# Substitutions in a minibinder against a response regulator

The target was a response regulator from Alphaproteobacteria.

Target sequence: MTDNAQSIRVLVAEDDDLLLQLLEHKLIQQGYAVTCVEDGEHALDAARADKPDLIVLDGMMPGMDGFDVLRNLKEGDDTRDIPVVMLTARVMERDIVNGLTLGAEEYLVKPFMPEELVVRIKRLIDSKVRK

Starting binder sequence: SYEEILETARKFGKKIFKEARRLRKEARRMAKEEGLTPEELKEELDFADYYDEVKLEWIILLLMLIEGLDEKTAKEMVEQVKEDLKDLR

All structures and binding outcomes described here were predicted by computer, and none was measured.

## Round 1

With glutamine in place of Lys15, in the binder's first helix, predicted binding was essentially unchanged. The lysine had formed a salt bridge with target Asp17, whereas glutamine made no lasting contact with the target. That charge pair apparently contributed little, as is common for salt bridges exposed to water. The starting design remained the incumbent.

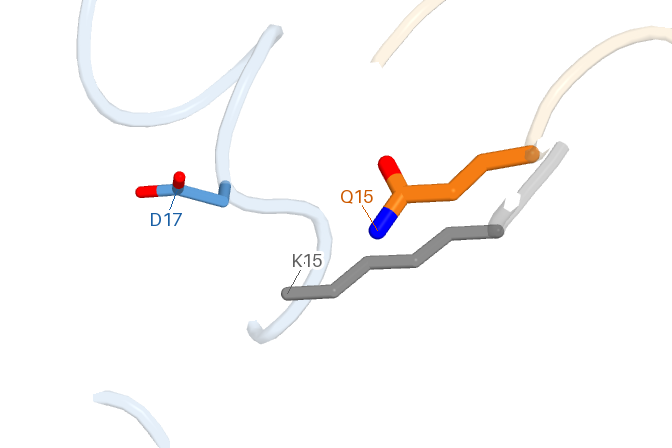
Glutamine (orange) in place of binder Lys15 (gray), with target Asp17 (blue). Here and below, any dashes link polar atoms that lie close in one sampled model; the description keeps to bonds found in a majority of the models.

## Round 2

Tryptophan in place of Val54, in the binder's second helix, improved predicted binding. Valine had rested against target Pro111 alone. The larger ring also reached Lys110 and Phe112 and formed a hydrogen bond to the Phe112 backbone, while binder Trp58 gained contact with target Met113 and Pro114. The broader coverage may explain the gain, and this variant became the incumbent.

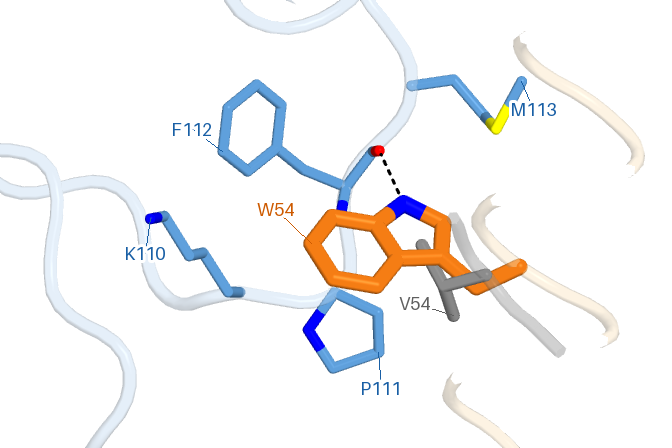
Tryptophan in place of binder Val54, with target Lys110, Pro111, Phe112 and Met113.

## Round 3

Glutamine in place of the binder's Trp58, also in the second helix, was predicted to be severely damaging. Tryptophan had lain against target Leu18, Leu19, Leu22, Phe112, Met113 and Pro114, with a hydrogen bond to the Phe112 backbone. The variant could not be placed reliably on the target, so glutamine's contacts were unknown. The incumbent was kept.

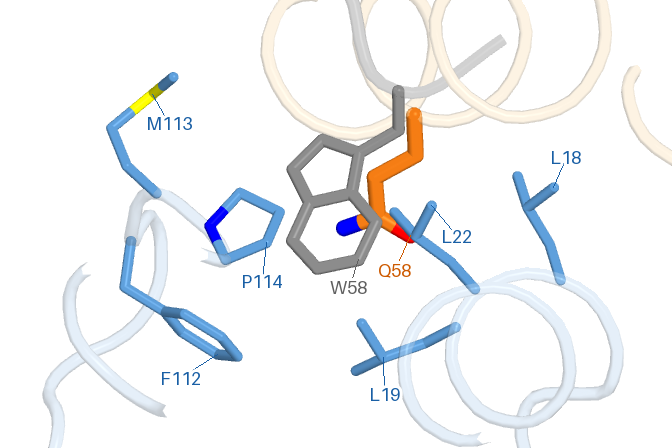
Glutamine in place of binder Trp58, with target Leu18, Leu19, Leu22 and Phe112 through Pro114.

## Round 4

Methionine in place of Glu57, in the binder's second helix, scored far below the incumbent and was dropped. Glutamate had only grazed target Met113, yet without it the prediction gave no trustworthy arrangement of the complex. So faint a contact did not explain so large a loss.

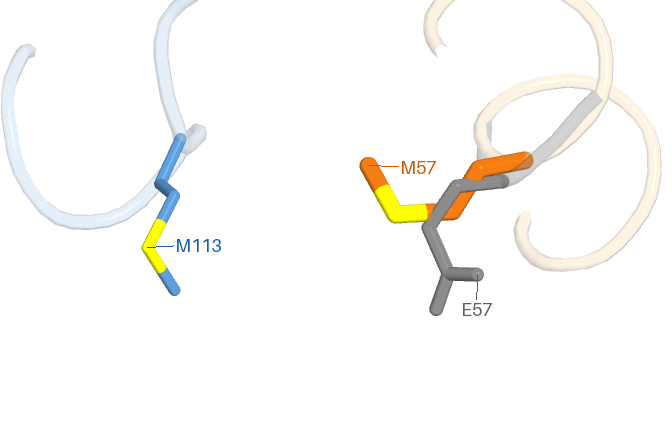
Methionine in place of binder Glu57, with target Met113.

## Round 5

Predicted binding was weaker with methionine in place of Leu61, further along the binder's second helix. Leucine had sat against target Leu22 and Pro114. Methionine kept both and added Met113, and binder Trp58 reached target Leu23. Wider contact thus brought no benefit, perhaps because a flexible side chain costs more to hold still than a compact, branched one. Leu61 stayed.

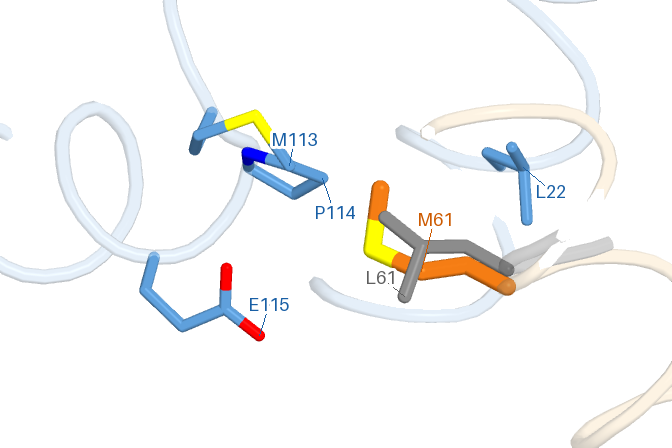
Methionine in place of binder Leu61, with target Leu22, Met113, Pro114 and Glu115.

## Round 6

Valine in place of Trp54 and isoleucine in place of Met64, both in the binder's second helix, together improved predicted binding and were carried forward. Valine touched target Pro111 and Phe112 but gave up Lys110 and the backbone hydrogen bond. Binder Tyr50, Tyr51 and Lys55 settled against target Pro111, while binder Trp58 lost target Met113 and binder Leu62 lost target Leu22.

The new incumbent differed from the start only by Ile64, so that substitution was favorable in the starting sequence. Its effect was presumably indirect, since neither residue at position 64 held contact with the target. Whether restoring valine also helped could not be separated out.

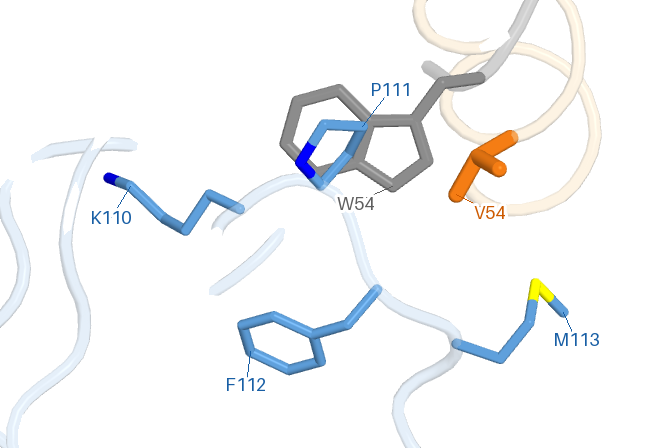
Valine in place of binder Trp54, with target Lys110, Pro111, Phe112 and Met113.

## Round 7

On this incumbent, glutamine in place of binder Trp58 greatly reduced predicted binding and was not retained. Tryptophan had spanned the target's helical Leu18, Leu19 and Leu22 and the neighboring Pro111, Phe112 and Pro114, hydrogen bonding to the Phe112 backbone. As in round 3, no dependable model of the complex emerged, which left the cause uncertain.

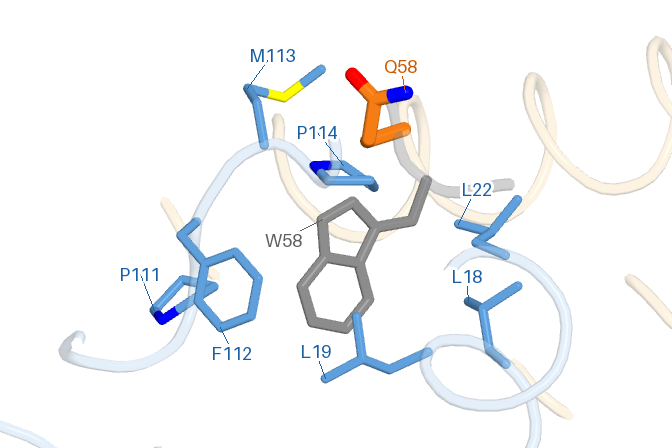
Glutamine in place of binder Trp58, overlaid on the earlier design's pose, with target Leu18, Leu19, Leu22 and Pro111 through Pro114.

## Round 8

Tyrosine in place of binder Glu57 was predicted to be deleterious. Glutamate lay against target Met113 in the incumbent, and tyrosine preserved that contact while adding a hydrogen bond to target Glu115. The contacts therefore did not account for the decline. Glutamate's charge or its greater tendency to form a helix may have mattered, and it was kept.

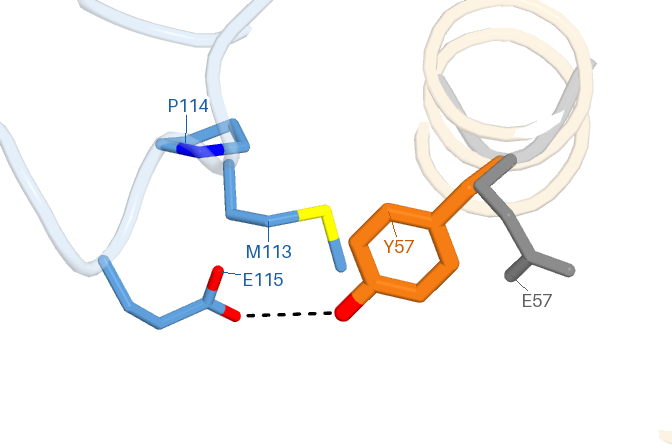
Tyrosine in place of binder Glu57, with target Met113, Pro114 and Glu115.

## Round 9

Lysine in place of Glu67, late in the binder's second helix, scored above the incumbent and was carried forward. Neither side chain engaged the target consistently, so no direct contact explained the result. Reversing the charge might have altered longer-range electrostatics or stabilized the binder itself, since positive residues generally suit the C-terminal end of a helix.

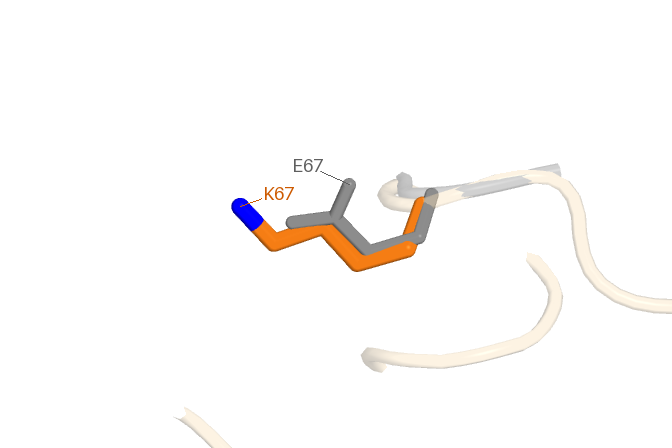
Lysine in place of binder Glu67, with no target residue near enough to be drawn.

## Round 10

Leucine in place of Phe47, earlier in the binder's second helix, reduced predicted binding. The ring had leaned on target Arg90 and Pro111, and leucine held neither. Binder Val54 and Trp58 also lost their packing against target Phe112, and Trp58 lost target Pro114, although binder Leu61 gained target Met113. The aromatic ring's reach probably helped seat the helix against the target's loops. Phe47 was retained.

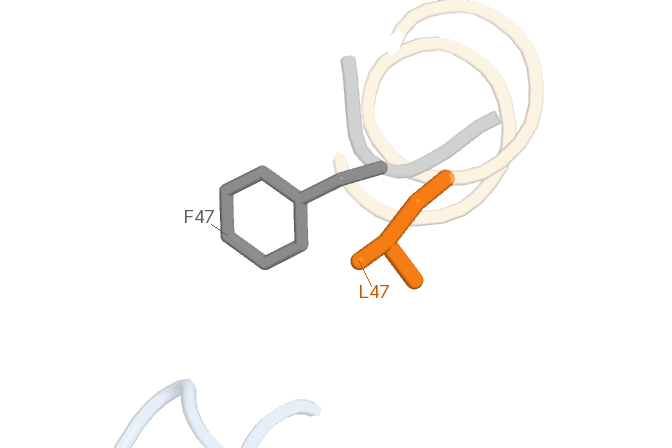
Leucine in place of binder Phe47, with the old binder overlaid on the new pose and no target residue near enough to be drawn.

## Round 11

Predicted binding was much weaker with phenylalanine in place of binder Trp58. The smaller ring covered much the same hydrophobic patch, exchanging target Pro111 for Met113, but the hydrogen bond to the Phe112 backbone disappeared. Binder Tyr51 and Val54 also lost target Pro111 and Phe112, respectively. Phenylalanine lacks tryptophan's ring NH, so the missing donor was a plausible cause. The incumbent stood.

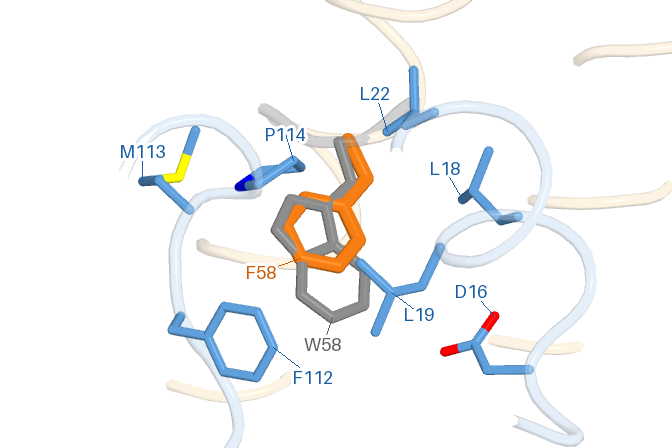
Phenylalanine in place of binder Trp58, with target Asp16, Leu18, Leu19, Leu22 and Phe112 through Pro114.

## Round 12

Isoleucine in place of Phe12, in the binder's first helix, was predicted to be highly deleterious. Phenylalanine had pressed against target Leu18, which isoleucine only brushed. Both side chains are hydrophobic, so the loss pointed to length and shape: the shorter one probably could not fill the gap between the helices. Phe12 remained.

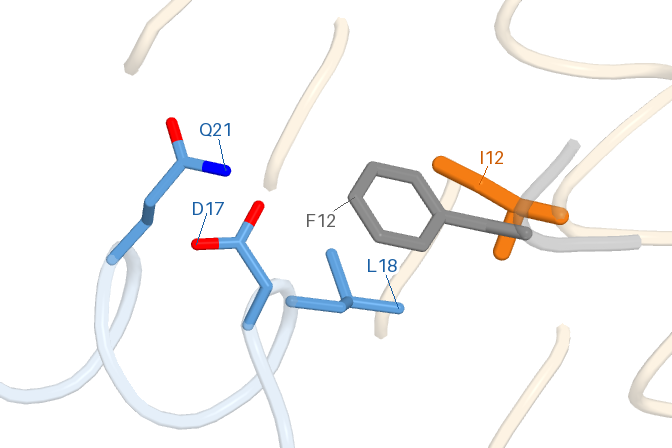
Isoleucine in place of binder Phe12, with target Asp17, Leu18 and Gln21.

## Round 13

A variant with phenylalanine in place of Trp58 and asparagine in place of Leu65, both in the binder's second helix, scored far below the incumbent and was discarded. Position 58 again lost its hydrogen bond to target Phe112. Leucine had rested on target His25, whereas the polar asparagine only skimmed His25 and Lys26. Binder Phe47 gained target Lys110, and binder Val54 lost target Phe112. Because Phe58 alone had already caused a large drop, the effect of Asn65 could not be judged.

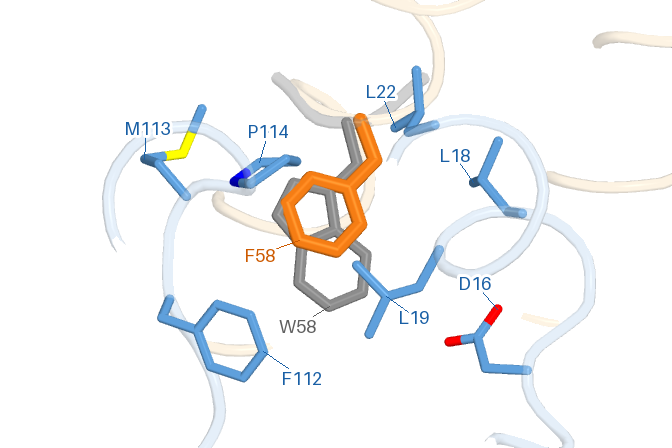
Phenylalanine in place of binder Trp58, shown beside target Asp16, Leu18, Leu19, Leu22 and Phe112 through Pro114.

## Round 14

Phenylalanine in place of binder Leu61 sharply reduced predicted binding. Leucine had bridged target Leu22 and Pro114, while the ring lay against Met113 and Pro114 and no longer met Leu22. Taken with methionine in round 5, this suggested that the site suited leucine's particular shape more than hydrophobic bulk in general. The incumbent was unchanged.

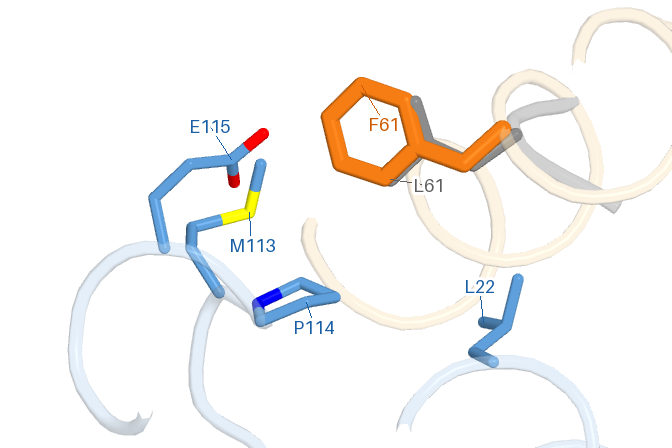
Phenylalanine in place of binder Leu61, with target Leu22, Met113, Pro114 and Glu115.

## Round 15

With proline in place of binder Leu61, predicted binding was far weaker, and the variant was set aside. Leucine had contacted target Leu22 and Pro114, but the proline variant's position on the target was too uncertain to interpret. Proline has no backbone NH for helical hydrogen bonding, so it may have distorted the helix that carried most of the interface.

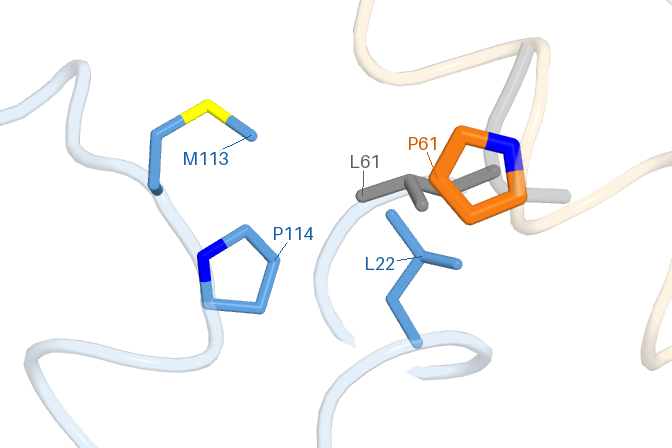
Proline in place of binder Leu61, overlaid on the earlier design's pose, with target Leu22, Met113 and Pro114.

## Round 16

Glutamine in place of binder Trp58 was predicted to be advantageous, and the variant became the incumbent. Of tryptophan's broad packing, only the contacts with target Leu18 and Leu22 survived, but the hydrogen bond to the Phe112 backbone was preserved. Glutamine's amide can donate such a bond, which phenylalanine's ring cannot.

The same substitution had scored far below the incumbents of rounds 3 and 7, and the round 7 variant differed from this one only in lacking Lys67. The contacts did not reveal why that mattered, so the gain was best read cautiously, as specific to this sequence.

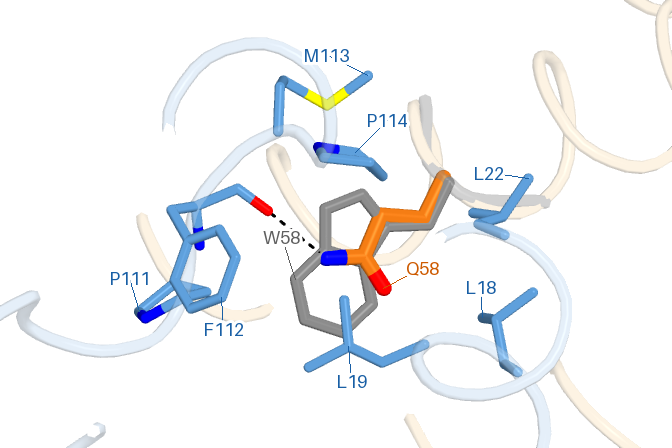
Glutamine in place of binder Trp58, with target Leu18, Leu19, Leu22 and Pro111 through Pro114.

## Round 17

Serine in place of Leu62, in the binder's second helix, was predicted to be very damaging. Leucine had nestled among target Leu18, Gln21 and Leu22. Serine scarcely reached the leucines, and binder Ile66 lost contact with target His25. A small polar side chain probably left this hydrophobic face poorly covered. Leu62 was kept.

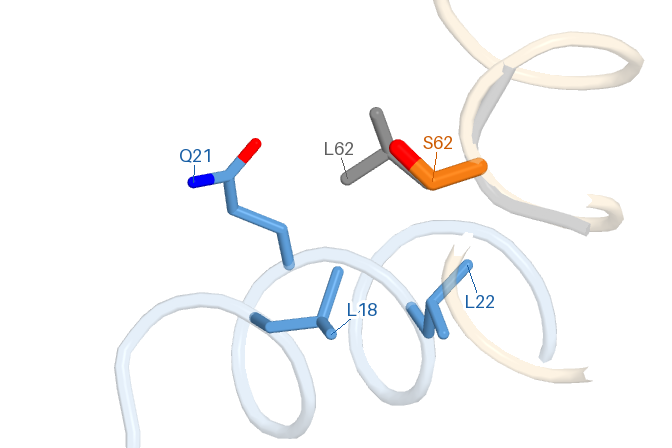
Serine in place of binder Leu62, with target Leu18, Gln21 and Leu22.

## Round 18

Phenylalanine in place of binder Glu57 made predicted binding much weaker, so the incumbent stood. Both side chains lay against target Met113, leaving no explanation in the contacts. Methionine and phenylalanine had each cost more than the hydroxyl-bearing tyrosine, which hinted at a preference for polarity, although each was compared with a different incumbent.

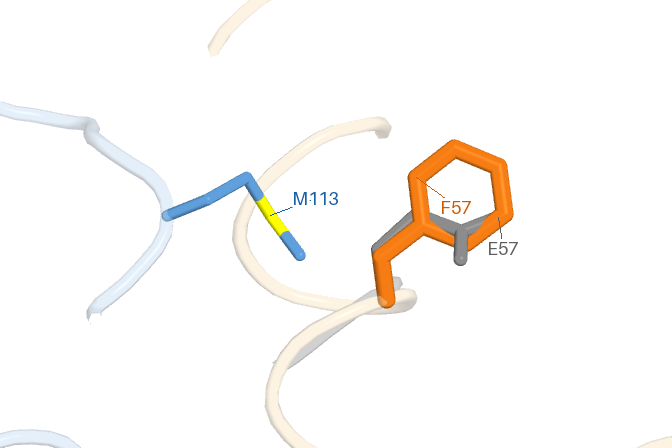
Phenylalanine in place of binder Glu57, with target Met113.

## The best design and what the predictions favor

The best design was the round 16 variant, which scored far above the start and had a confidently predicted interface. It carried glutamine in place of Trp58, isoleucine in place of Met64 and lysine in place of Glu67.

Final binder sequence: SYEEILETARKFGKKIFKEARRLRKEARRMAKEEGLTPEELKEELDFADYYDEVKLEQIILLLILIKGLDEKTAKEMVEQVKEDLKDLR

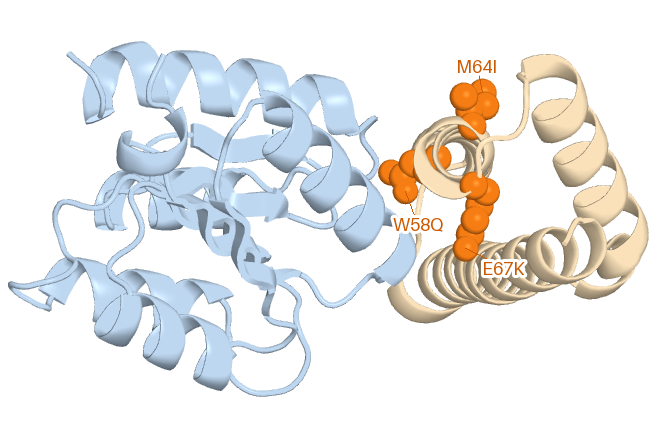
The whole final complex, with the target in pale blue, the binder in pale orange and the side chains that differ from the start as orange spheres.

The predictions favored closely fitting hydrophobic side chains against the target helix bearing Leu18 and Leu22. On the binder, this meant phenylalanine at position 12, leucine at 62 and leucine at 61, which also reached target Met113 and Pro114. Against the target's loops, they favored phenylalanine at binder position 47, on target Arg90 and Pro111, while position 54 accommodated valine or tryptophan. Binder Tyr50, Tyr51, Ile59, Leu65 and Ile66 completed the modelled packing, and binder Glu44 and Lys55 formed salt bridges with target Arg90 and Asp16, respectively, though none of these was varied alone.

At binder position 58, the predictions appeared to favor a hydrogen bond donor for the target's Phe112 backbone: tryptophan, or glutamine once Ile64 and Lys67 were both present. They also preferred glutamate at 57 to every replacement tried. Ile64 and Lys67 were favored despite lacking steady target contact, whereas the salt bridge from binder Lys15 seemed dispensable.

The binder substitutions to avoid, according to the predictions, were smaller aliphatic residues at 12 and 47, methionine or aromatic residues at 57, phenylalanine at 58, methionine, phenylalanine or proline at 61, and serine at 62.